# Fitting a helical minibinder to a MoaB/Mog domain

The target was a MoaB/Mog domain-containing protein from a marine sediment metagenome, and the chosen site posed a problem of mixed chemistry. Nonpolar side chains from its helices and strands lay close to lysines, glutamates and polar loops, so a 68-residue minibinder had to cover an oily surface while accommodating the charges around it. All structures and outcomes here were computed, and no affinity was measured.

Target sequence: MKAEIISIGSEILRGQISDTNSNFIVKKLVELSIDVEHISAVSDNPESLLSTLKQALQRSDLIITTGGLGPTEDDITYQTITRALNLKLIKYPEAEKNLKRILKKINKRIFPSNLKQVYLPEGAKIIINQYGTAPAMILEKDNKIICSFPGVPPEI

Starting binder: MSEEEKEMNEEIDEMLEQFDKALEEGKAEEFIEEVLERIKKAKVKKQYIYLAIALLLRYIFLQRFRRR

The predicted pose of the binder on its target:
């Protein structure tokens, strides 16, 4: 099984932050004897990410993305995955429940941009982040496994 | 959703519940290493990759937010 990591974010490309989640994931995949043959960093530009995803889908069995799961317009990971795989974004009730719980606990109102975070690719297994609003996912399509991990959190 | 996907999703949820209990007991890293060792011995199968990924995701969430 061949794996590929795609780190998403202009901050990584500008050297402003390190992708420590990617490093941790690679170490664990190597321990499982899974071959990591490509590691890419790409900006949060939609066409750049789409091109990188299409290349990964042609050459890898396991594709792991890190970053691009937040509520902003630059957070494009899930919508770009659906474009690459010809899937729909659908609302997940468990993601919405967690979003409301988190925002209530910190006394913040729900903004429209937060609501995008509860839409993930159809067919995904959603992994709830108990401490944040952005869920992660595991998706199987066309004998490929695509997993989306959170990026580096902002500094304190 | 196929029956296989439903069974895999249930297995993931059960494993994550066990991880959460291990975390409350201060044994999260021991739990991860035990699961990964079992997966390694079982000659990596697709179902174990799903479990490993889900476990790593849950751990990353906890480590990133707990340190704040």
């Amino acid at each position: 099984m061949k794996a590929e990591i795609i780190s998403i974010g202009s901050e990584i490309l500008r050297g402003q932050i390190s992708d420590t989640n990617s490093n941790f994931i690679v170490k664990k995949l190597v321990e499982l004897s899974i071959d990591v043959e490509h590691i890419s960093a790409v900006s949060d530009n939609p066409e750049s990410l789409l091109s990188t995803l299409k290349q990964a889908l042609q050459r890898s069995d396991l594709i792991i993305t890190t970053g691009g799961l937040g509520p902003t317009e630059d957070d494009i990971t899930y919508q770009t995955i659906t474009r690459a795989l010809n899937l729909k974004l659908i609302k997940y009730p468990e993601a919405e429940k967690n979003l409301k719980r988190i925002l209530k606990k910190i006394n913040k109102r729900i903004f429209p941009s937060n609501l995008k975070q509860v839409y993930l690719p159809e067919g995904a297994k959603i992994i709830i982040n108990q401490y944040g609003t952005a869920p992660a996912m595991i998706l199987e399509k066309d004998n490929k496994i695509i997993c989306s991990f959170p990026g580096v959190p902002p500094e304190i | 959703m196929s029956e296989e996907e439903k069974e895999m999703n249930e297995e993931i949820d059960e494993m994550l519940e066990q991880f959460d209990k291990a975390l409350e007991e201060g044994k999260a890293e021991e739990f991860i290493e035990e699961v990964l060792e079992r997966i390694k011995k079982a000659k990596v199968k697709k179902q174990y990759i799903y479990l490993a990924i889900a476990l790593l995701l849950r751990y990353i969430f906890l480590q990133r937010f707990r340190r704040r």

The starting binder met the target with three helices. Each mutant carried one swap and was compared with the parent sequence, meaning the best design up to that point.

## 1. L56E

L56E made a poorer predicted binder. In the parent sequence, this helix 3 leucine lay against target F24 and K28. The glutamate did not pair with that lysine: the binder adopted a different pose, with E56 beside target I127, A136 and F149. A charge was probably hard to accommodate where a nonpolar side chain had covered the phenylalanine ring.

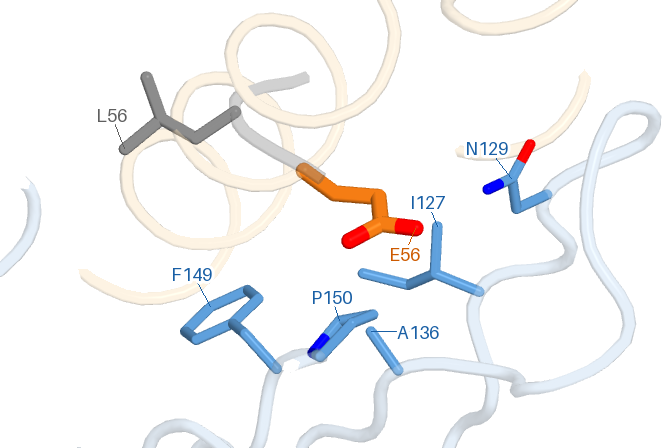
L56E near target I127, A136 and F149, with the old binder laid onto the new pose, the old side chain in gray, the new one in orange and target residues in blue. The close-ups each come from a single predicted structure, whose polar contacts are dashed; the discussion ignores those that don't recur across predictions.

## 2. L62M

With L62M, the prediction was essentially unchanged. The binder's leucine, on helix 3, only grazed target Y131, and methionine did the same. Exchanging one nonpolar side chain for a more flexible one apparently mattered little at so marginal a contact, and the leucine was kept.

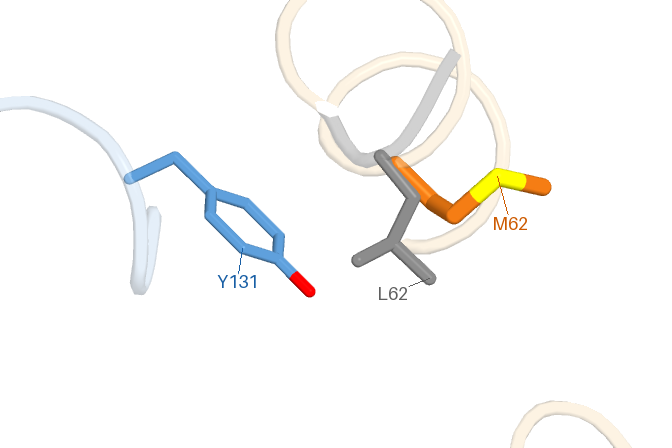
L62M beside target Y131.

## 3. L36I

The L36I mutant came out level in the prediction. On helix 2, isoleucine preserved the leucine's contacts with target K28 and L32, while binder I53 picked up target L62. Either isomer seemed able to cover this patch, and the parent sequence stayed as it was.

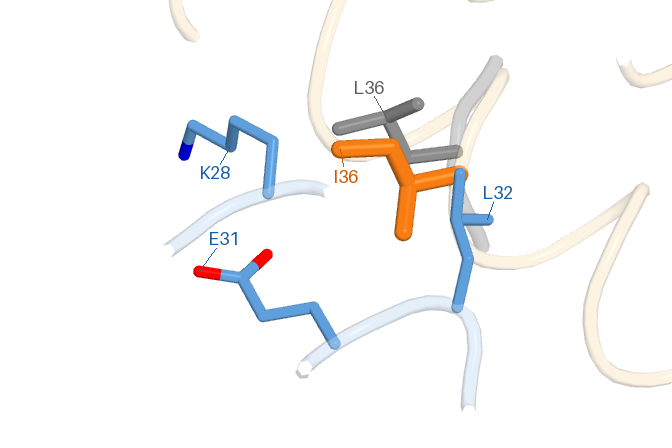
L36I with target K28, E31 and L32.

## 4. D20Q

D20Q came out far behind in the prediction. The helix 1 aspartate had made only glancing contact with target Q130, yet the mutant could not be placed on the target with confidence. Glutamine removed a negative charge and lengthened the side chain, but so faint an original contact did not explain so large a loss.

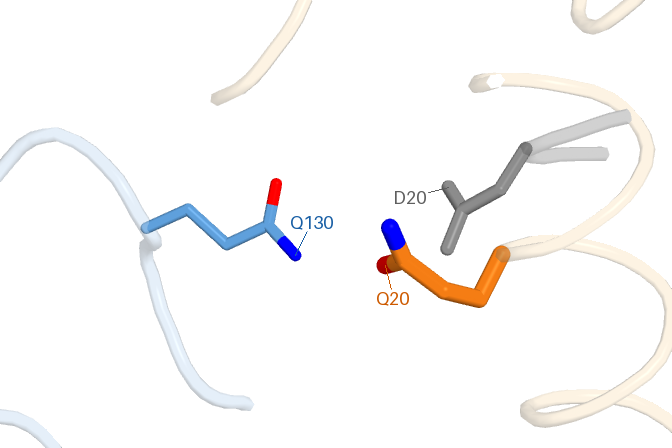
D20Q near target Q130.

## 5. I12E

I12E was a much poorer predicted binder. The helix 1 isoleucine had rested against target K125, and with glutamate there the model found no reliable binding arrangement. Although lysine ends in a positive charge, its stem is hydrocarbon. Nonpolar contact with that stem may have been what mattered, especially as binder D13 already supplied a salt bridge.

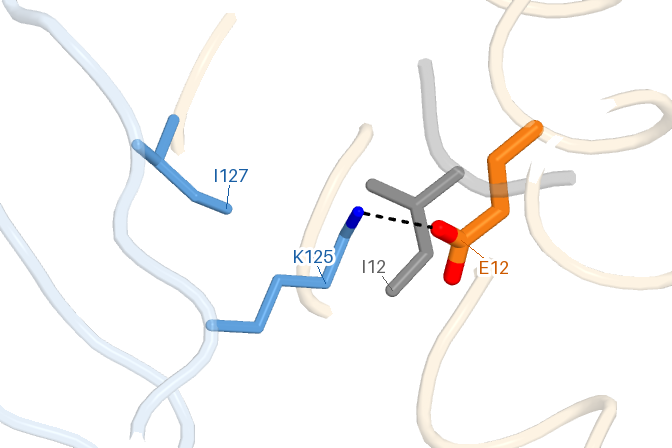
I12E with target K125 and I127.

## 6. L56P

The L56P swap fell behind in the prediction. Proline still touched target F24 and K28, but the surrounding contacts shifted. Binder A52, I53 and A54 gained target L32, I64 and F149, respectively, while binder I12, Y50 and I53 lost their packing against target K125, E140 and I138. Proline lacks the backbone hydrogen that a helix needs for bonding, so it plausibly distorted helix 3.

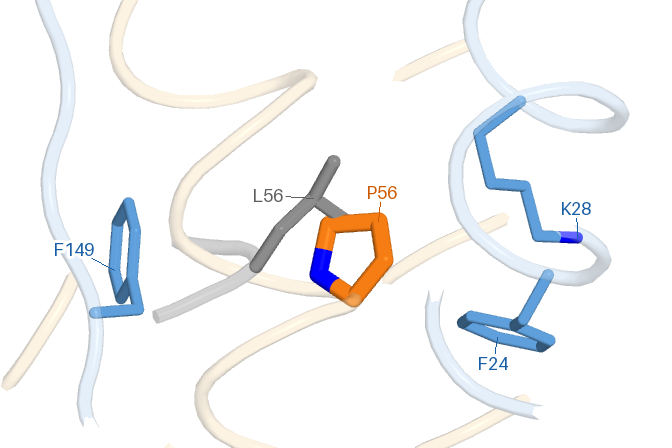
L56P with target F24, K28 and F149.

## 7. I12H

I12H gave a poorer predicted binder, though the drop was smaller than with glutamate. The isoleucine's contact with target K125 again gave way to an uncertain placement of the binder. Both results were consistent with a need for nonpolar character at position 12, whether to meet the target or to support the binder's own fold.

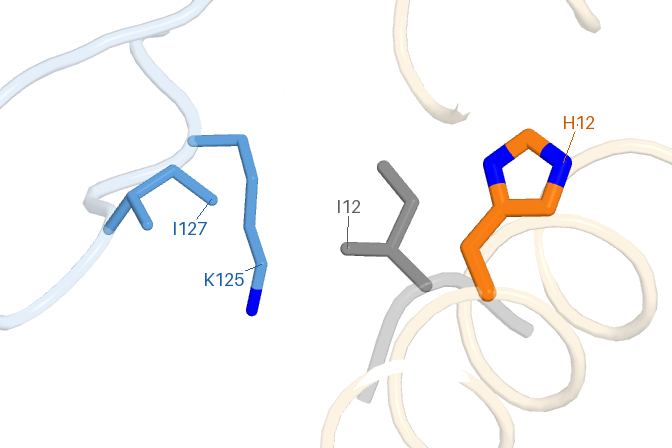
I12H near target K125 and I127, with the mutant laid onto the earlier design's pose.

## 8. L56I

L56I was about as good a predicted binder as the parent sequence. Isoleucine maintained the contacts with target F24 and K28, and binder I53 additionally reached target L62. Unlike glutamate or proline, it offered the same size and oiliness as leucine, which probably explained why it was tolerated. The swap was not adopted here.

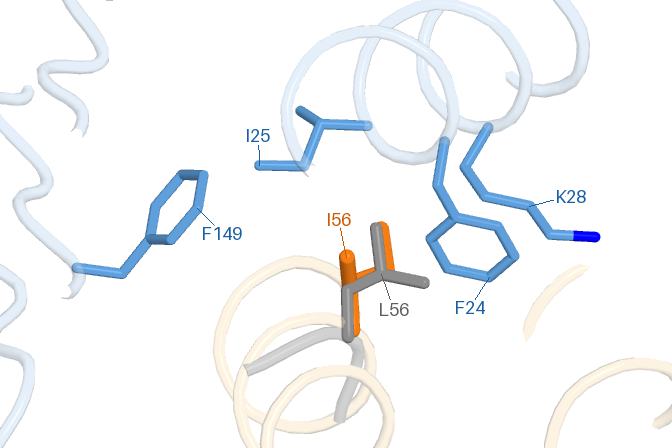
L56I with target F24, I25, K28 and F149.

## 9. R58I

The prediction put R58I behind the parent sequence. The helix 3 arginine had only brushed target I128 and Q130, but its replacement left the binder's position unresolved. A long, charged side chain may have suited this loop edge better than a short, nonpolar one, although the contacts alone did not establish that.

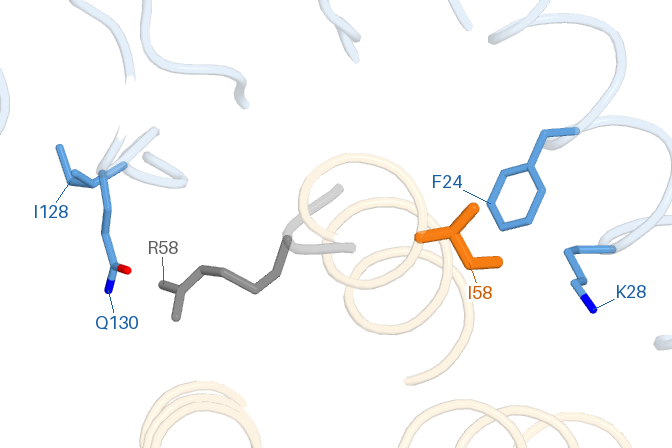
R58I near target I128 and Q130, with the mutant laid onto the earlier design's pose.

## 10. A52V

A52V left the predicted binding about where it was. Valine turned the helix 3 alanine's slight touch on target L32 into a fuller contact, while binder R64 lost target P153. The added nonpolar bulk fitted but brought no net benefit, so alanine stayed.

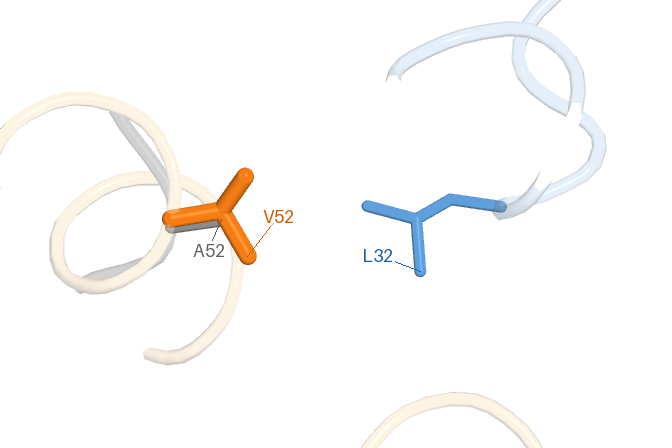
A52V beside target L32.

## 11. K46G

K46G produced a poorer predicted binder. The helix 3 lysine had formed a salt bridge with target E140, and the glycine mutant had no dependable pose. Glycine both removes the charge and makes a helix more flexible, so either effect could have contributed.

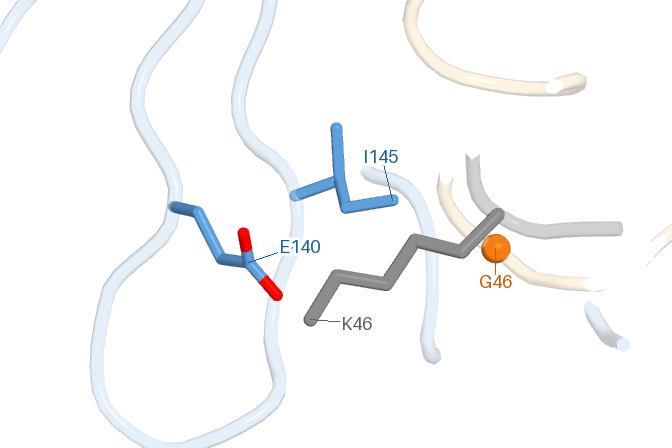
K46G with target E140 and I145.

## 12. I53F

The I53F mutant came out behind in the prediction. Isoleucine, on helix 3, had sat among target I138, C147 and F149. Phenylalanine kept I138 and C147 and reached target L29, L62 and I64, but lost F149. The ring suited these neighbors chemically, so its shape was the likelier problem: it may have been too bulky to let the helix settle.

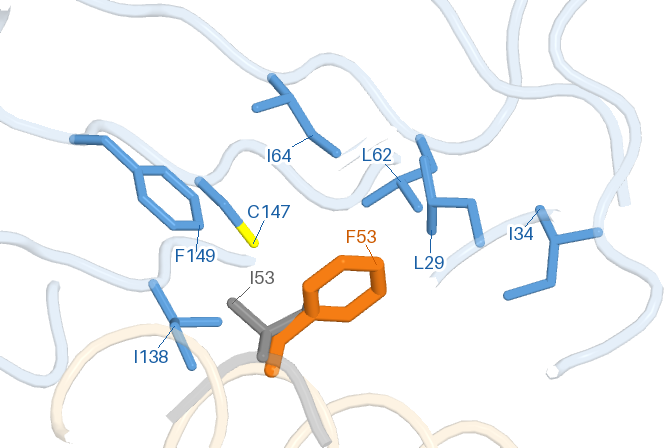
I53F among target L29, L62, I64, I138, C147 and F149.

## 13. R58Y

R58Y was a poorer predicted binder. Where arginine had skimmed target I128 and Q130, tyrosine found no consistent partner, and the pose shifted. Binder K46 lost its salt bridge to target E140, while binder L56 and L57 lost target F24 and I127, respectively. Together with R58I, this suggested that the arginine's charge or flexibility helped to position the binder.

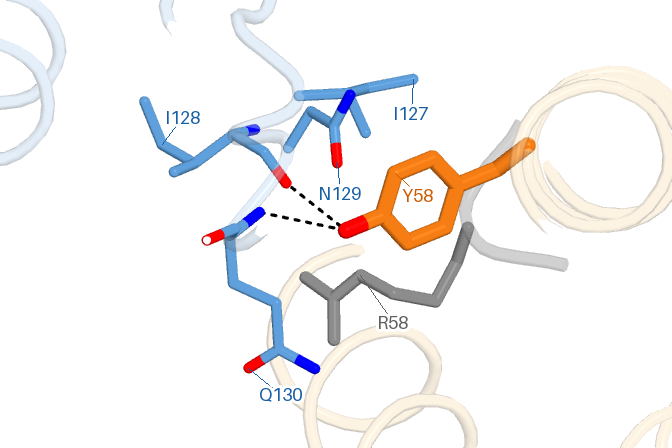
R58Y near target I127, I128, N129 and Q130.

## 14. L57F

L57F came out ahead in the prediction. The helix 3 leucine had contacted target I127, A136 and F149. Phenylalanine retained A136 and F149 and, in this model, traded I127 for target I25, C147 and S148. The larger ring appeared to fill space between the target's helix and strands that leucine had left open. This mutant became the parent sequence.

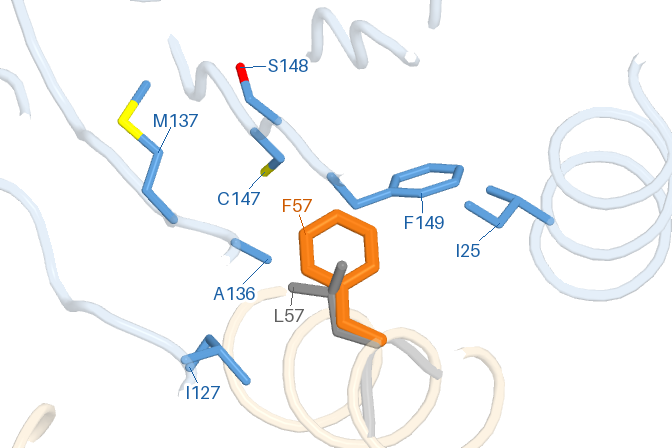
L57F among target I25, I127, A136, C147, S148 and F149.

## 15. A52I

Adding A52I to the L57F parent sequence made no clear difference to the prediction. Isoleucine pressed against target L32, which alanine had hardly reached. Binder K40 gained packing and a salt bridge with target E31, and binder I49 met target L62, while binder R64 lost target V152. As with valine, the extra contact brought no advantage, and the swap was dropped.

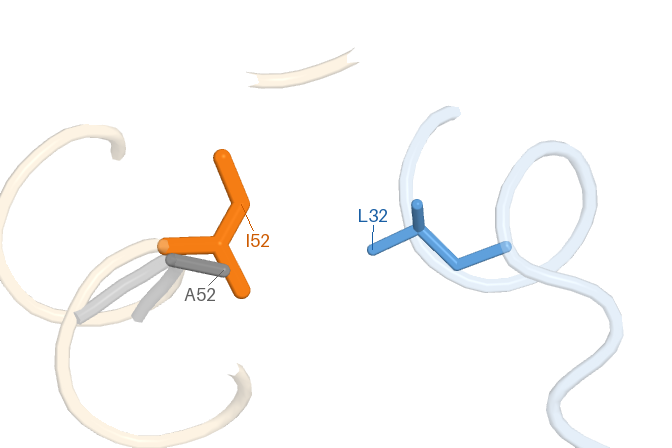
A52I beside target L32.

## 16. R67K

R67K finished even with the parent sequence in the prediction. This arginine, near the end of helix 3, had been only faintly in touch with target T20, and lysine made no lasting contact. Binder R58 gained a hydrogen bond to the backbone of target I128. A swap that conserved charge at the periphery seemed to matter little, and arginine remained.

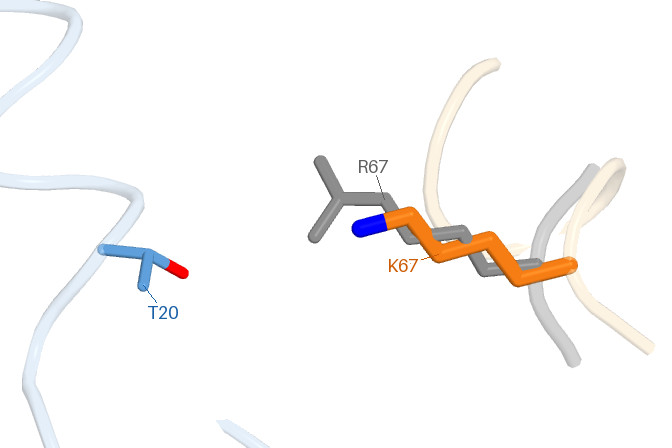
R67K near target T20.

## 17. I60L

I60L yielded a better predicted binder. Leucine touched the same target residues as the helix 3 isoleucine had, namely N21, F24, I25 and F149, and neighboring binder F61 now reached F149 too. Leucine branches farther from the backbone and is more at home in a helix, which may have allowed a closer fit. The parent sequence now carried L57F+I60L.

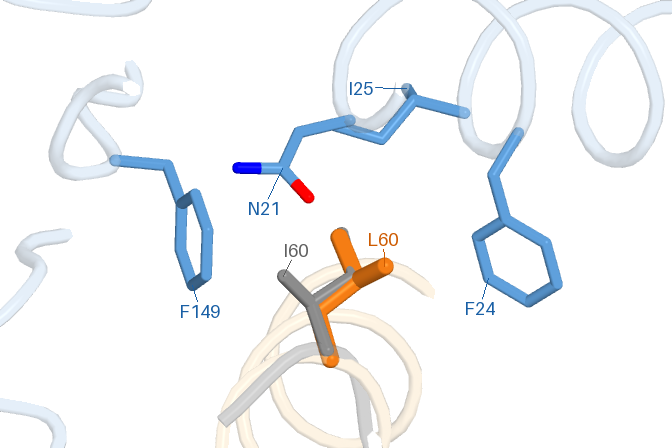
I60L with target N21, F24, I25 and F149.

## 18. L56I

On the L57F+I60L background, L56I came out ahead in the prediction. Position 56 still met target F24 and K28, and binder I53 again gained target L62. Binder E33 lost its salt bridge with target K28, but also its unfavorable proximity to target E31. Because the same swap had been neutral earlier, its benefit probably depended on the changed packing nearby. It was carried forward.

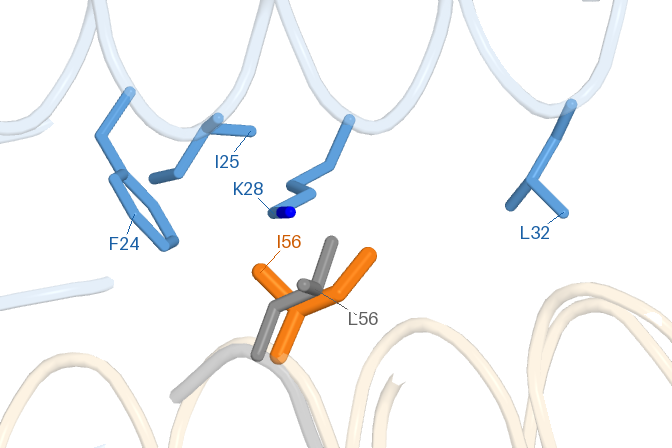
L56I with target F24, I25, K28 and L32.

## 19. A52I

Introduced into the L56I+L57F+I60L parent sequence, A52I made a poorer predicted binder. Isoleucine again firmed up the contact with target L32, but binder I53, F57 and L60 lost target L62, I25 and N21, respectively. Binder L36 regained target K28, and binder E33 returned to both its salt bridge with K28 and its repulsive neighbor, target E31. Bulk that had been tolerated before may now have nudged helix 3 out of its closer fit, and alanine was retained.

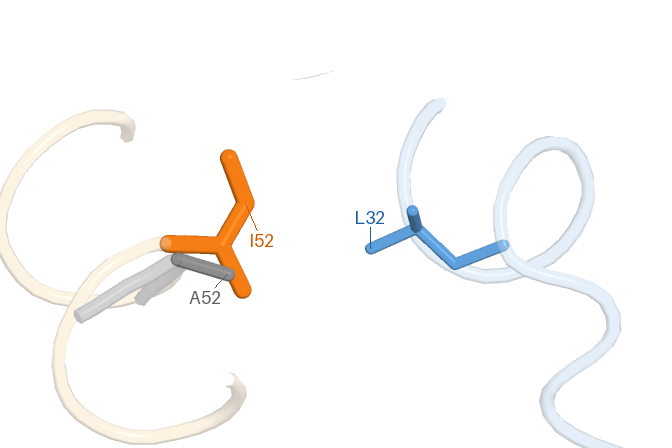
A52I next to target L32.

## The best design and what the target favored

The best design carried L56I+L57F+I60L. It was a far better predicted binder than the starting sequence, and its interface was modelled with confidence.

Final binder: MSEEEKEMNEEIDEMLEQFDKALEEGKAEEFIEEVLERIKKAKVKKQYIYLAIALIFRYLFLQRFRRR

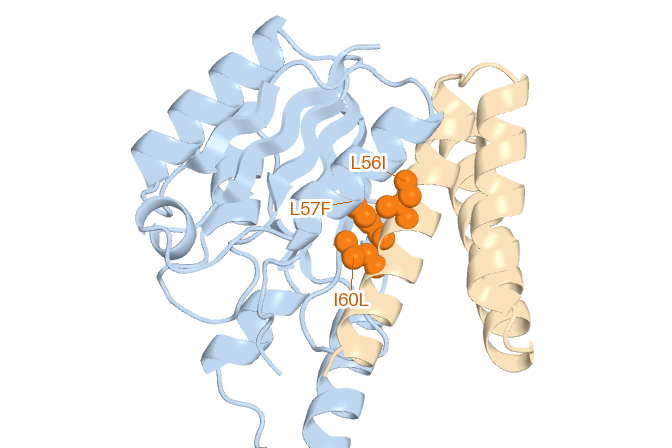
The whole final complex, with the target in pale blue, the binder in pale orange and the side chains that differ from the start as orange spheres.

The predictions favored a closely fitted nonpolar face on helix 3. At its center, an aromatic ring at binder position 57 lay among target I25, I127, A136, C147, S148 and F149. Aliphatic side chains suited the positions around it: isoleucine at 53 against target L62, I138 and C147, isoleucine at 56 against target F24 and K28, and leucine at 60 against target N21, F24, I25 and F149. Binder I49, Y50 and F61 extended this face, though they were never varied.

Around that core, the predictions favored keeping binder K46 opposite target E140, and the nonpolar binder I12 against target K125, next to the salt bridge from binder D13. Binder D20 and R58 were also best left alone: both looked marginal at first, yet replacing them was costly, and both contacted target Q130 in the final model. Conservative swaps at binder positions 36, 62 and 67 made little difference.

The changes to avoid, by these predictions, were glutamate or histidine at binder position 12, glycine at 46, glutamate or proline at 56, phenylalanine at 53, and added bulk at 52 once the core had been refitted. Shape and context appeared to matter more than extra contact, since two swaps that were neutral on one parent sequence went in opposite directions on later ones.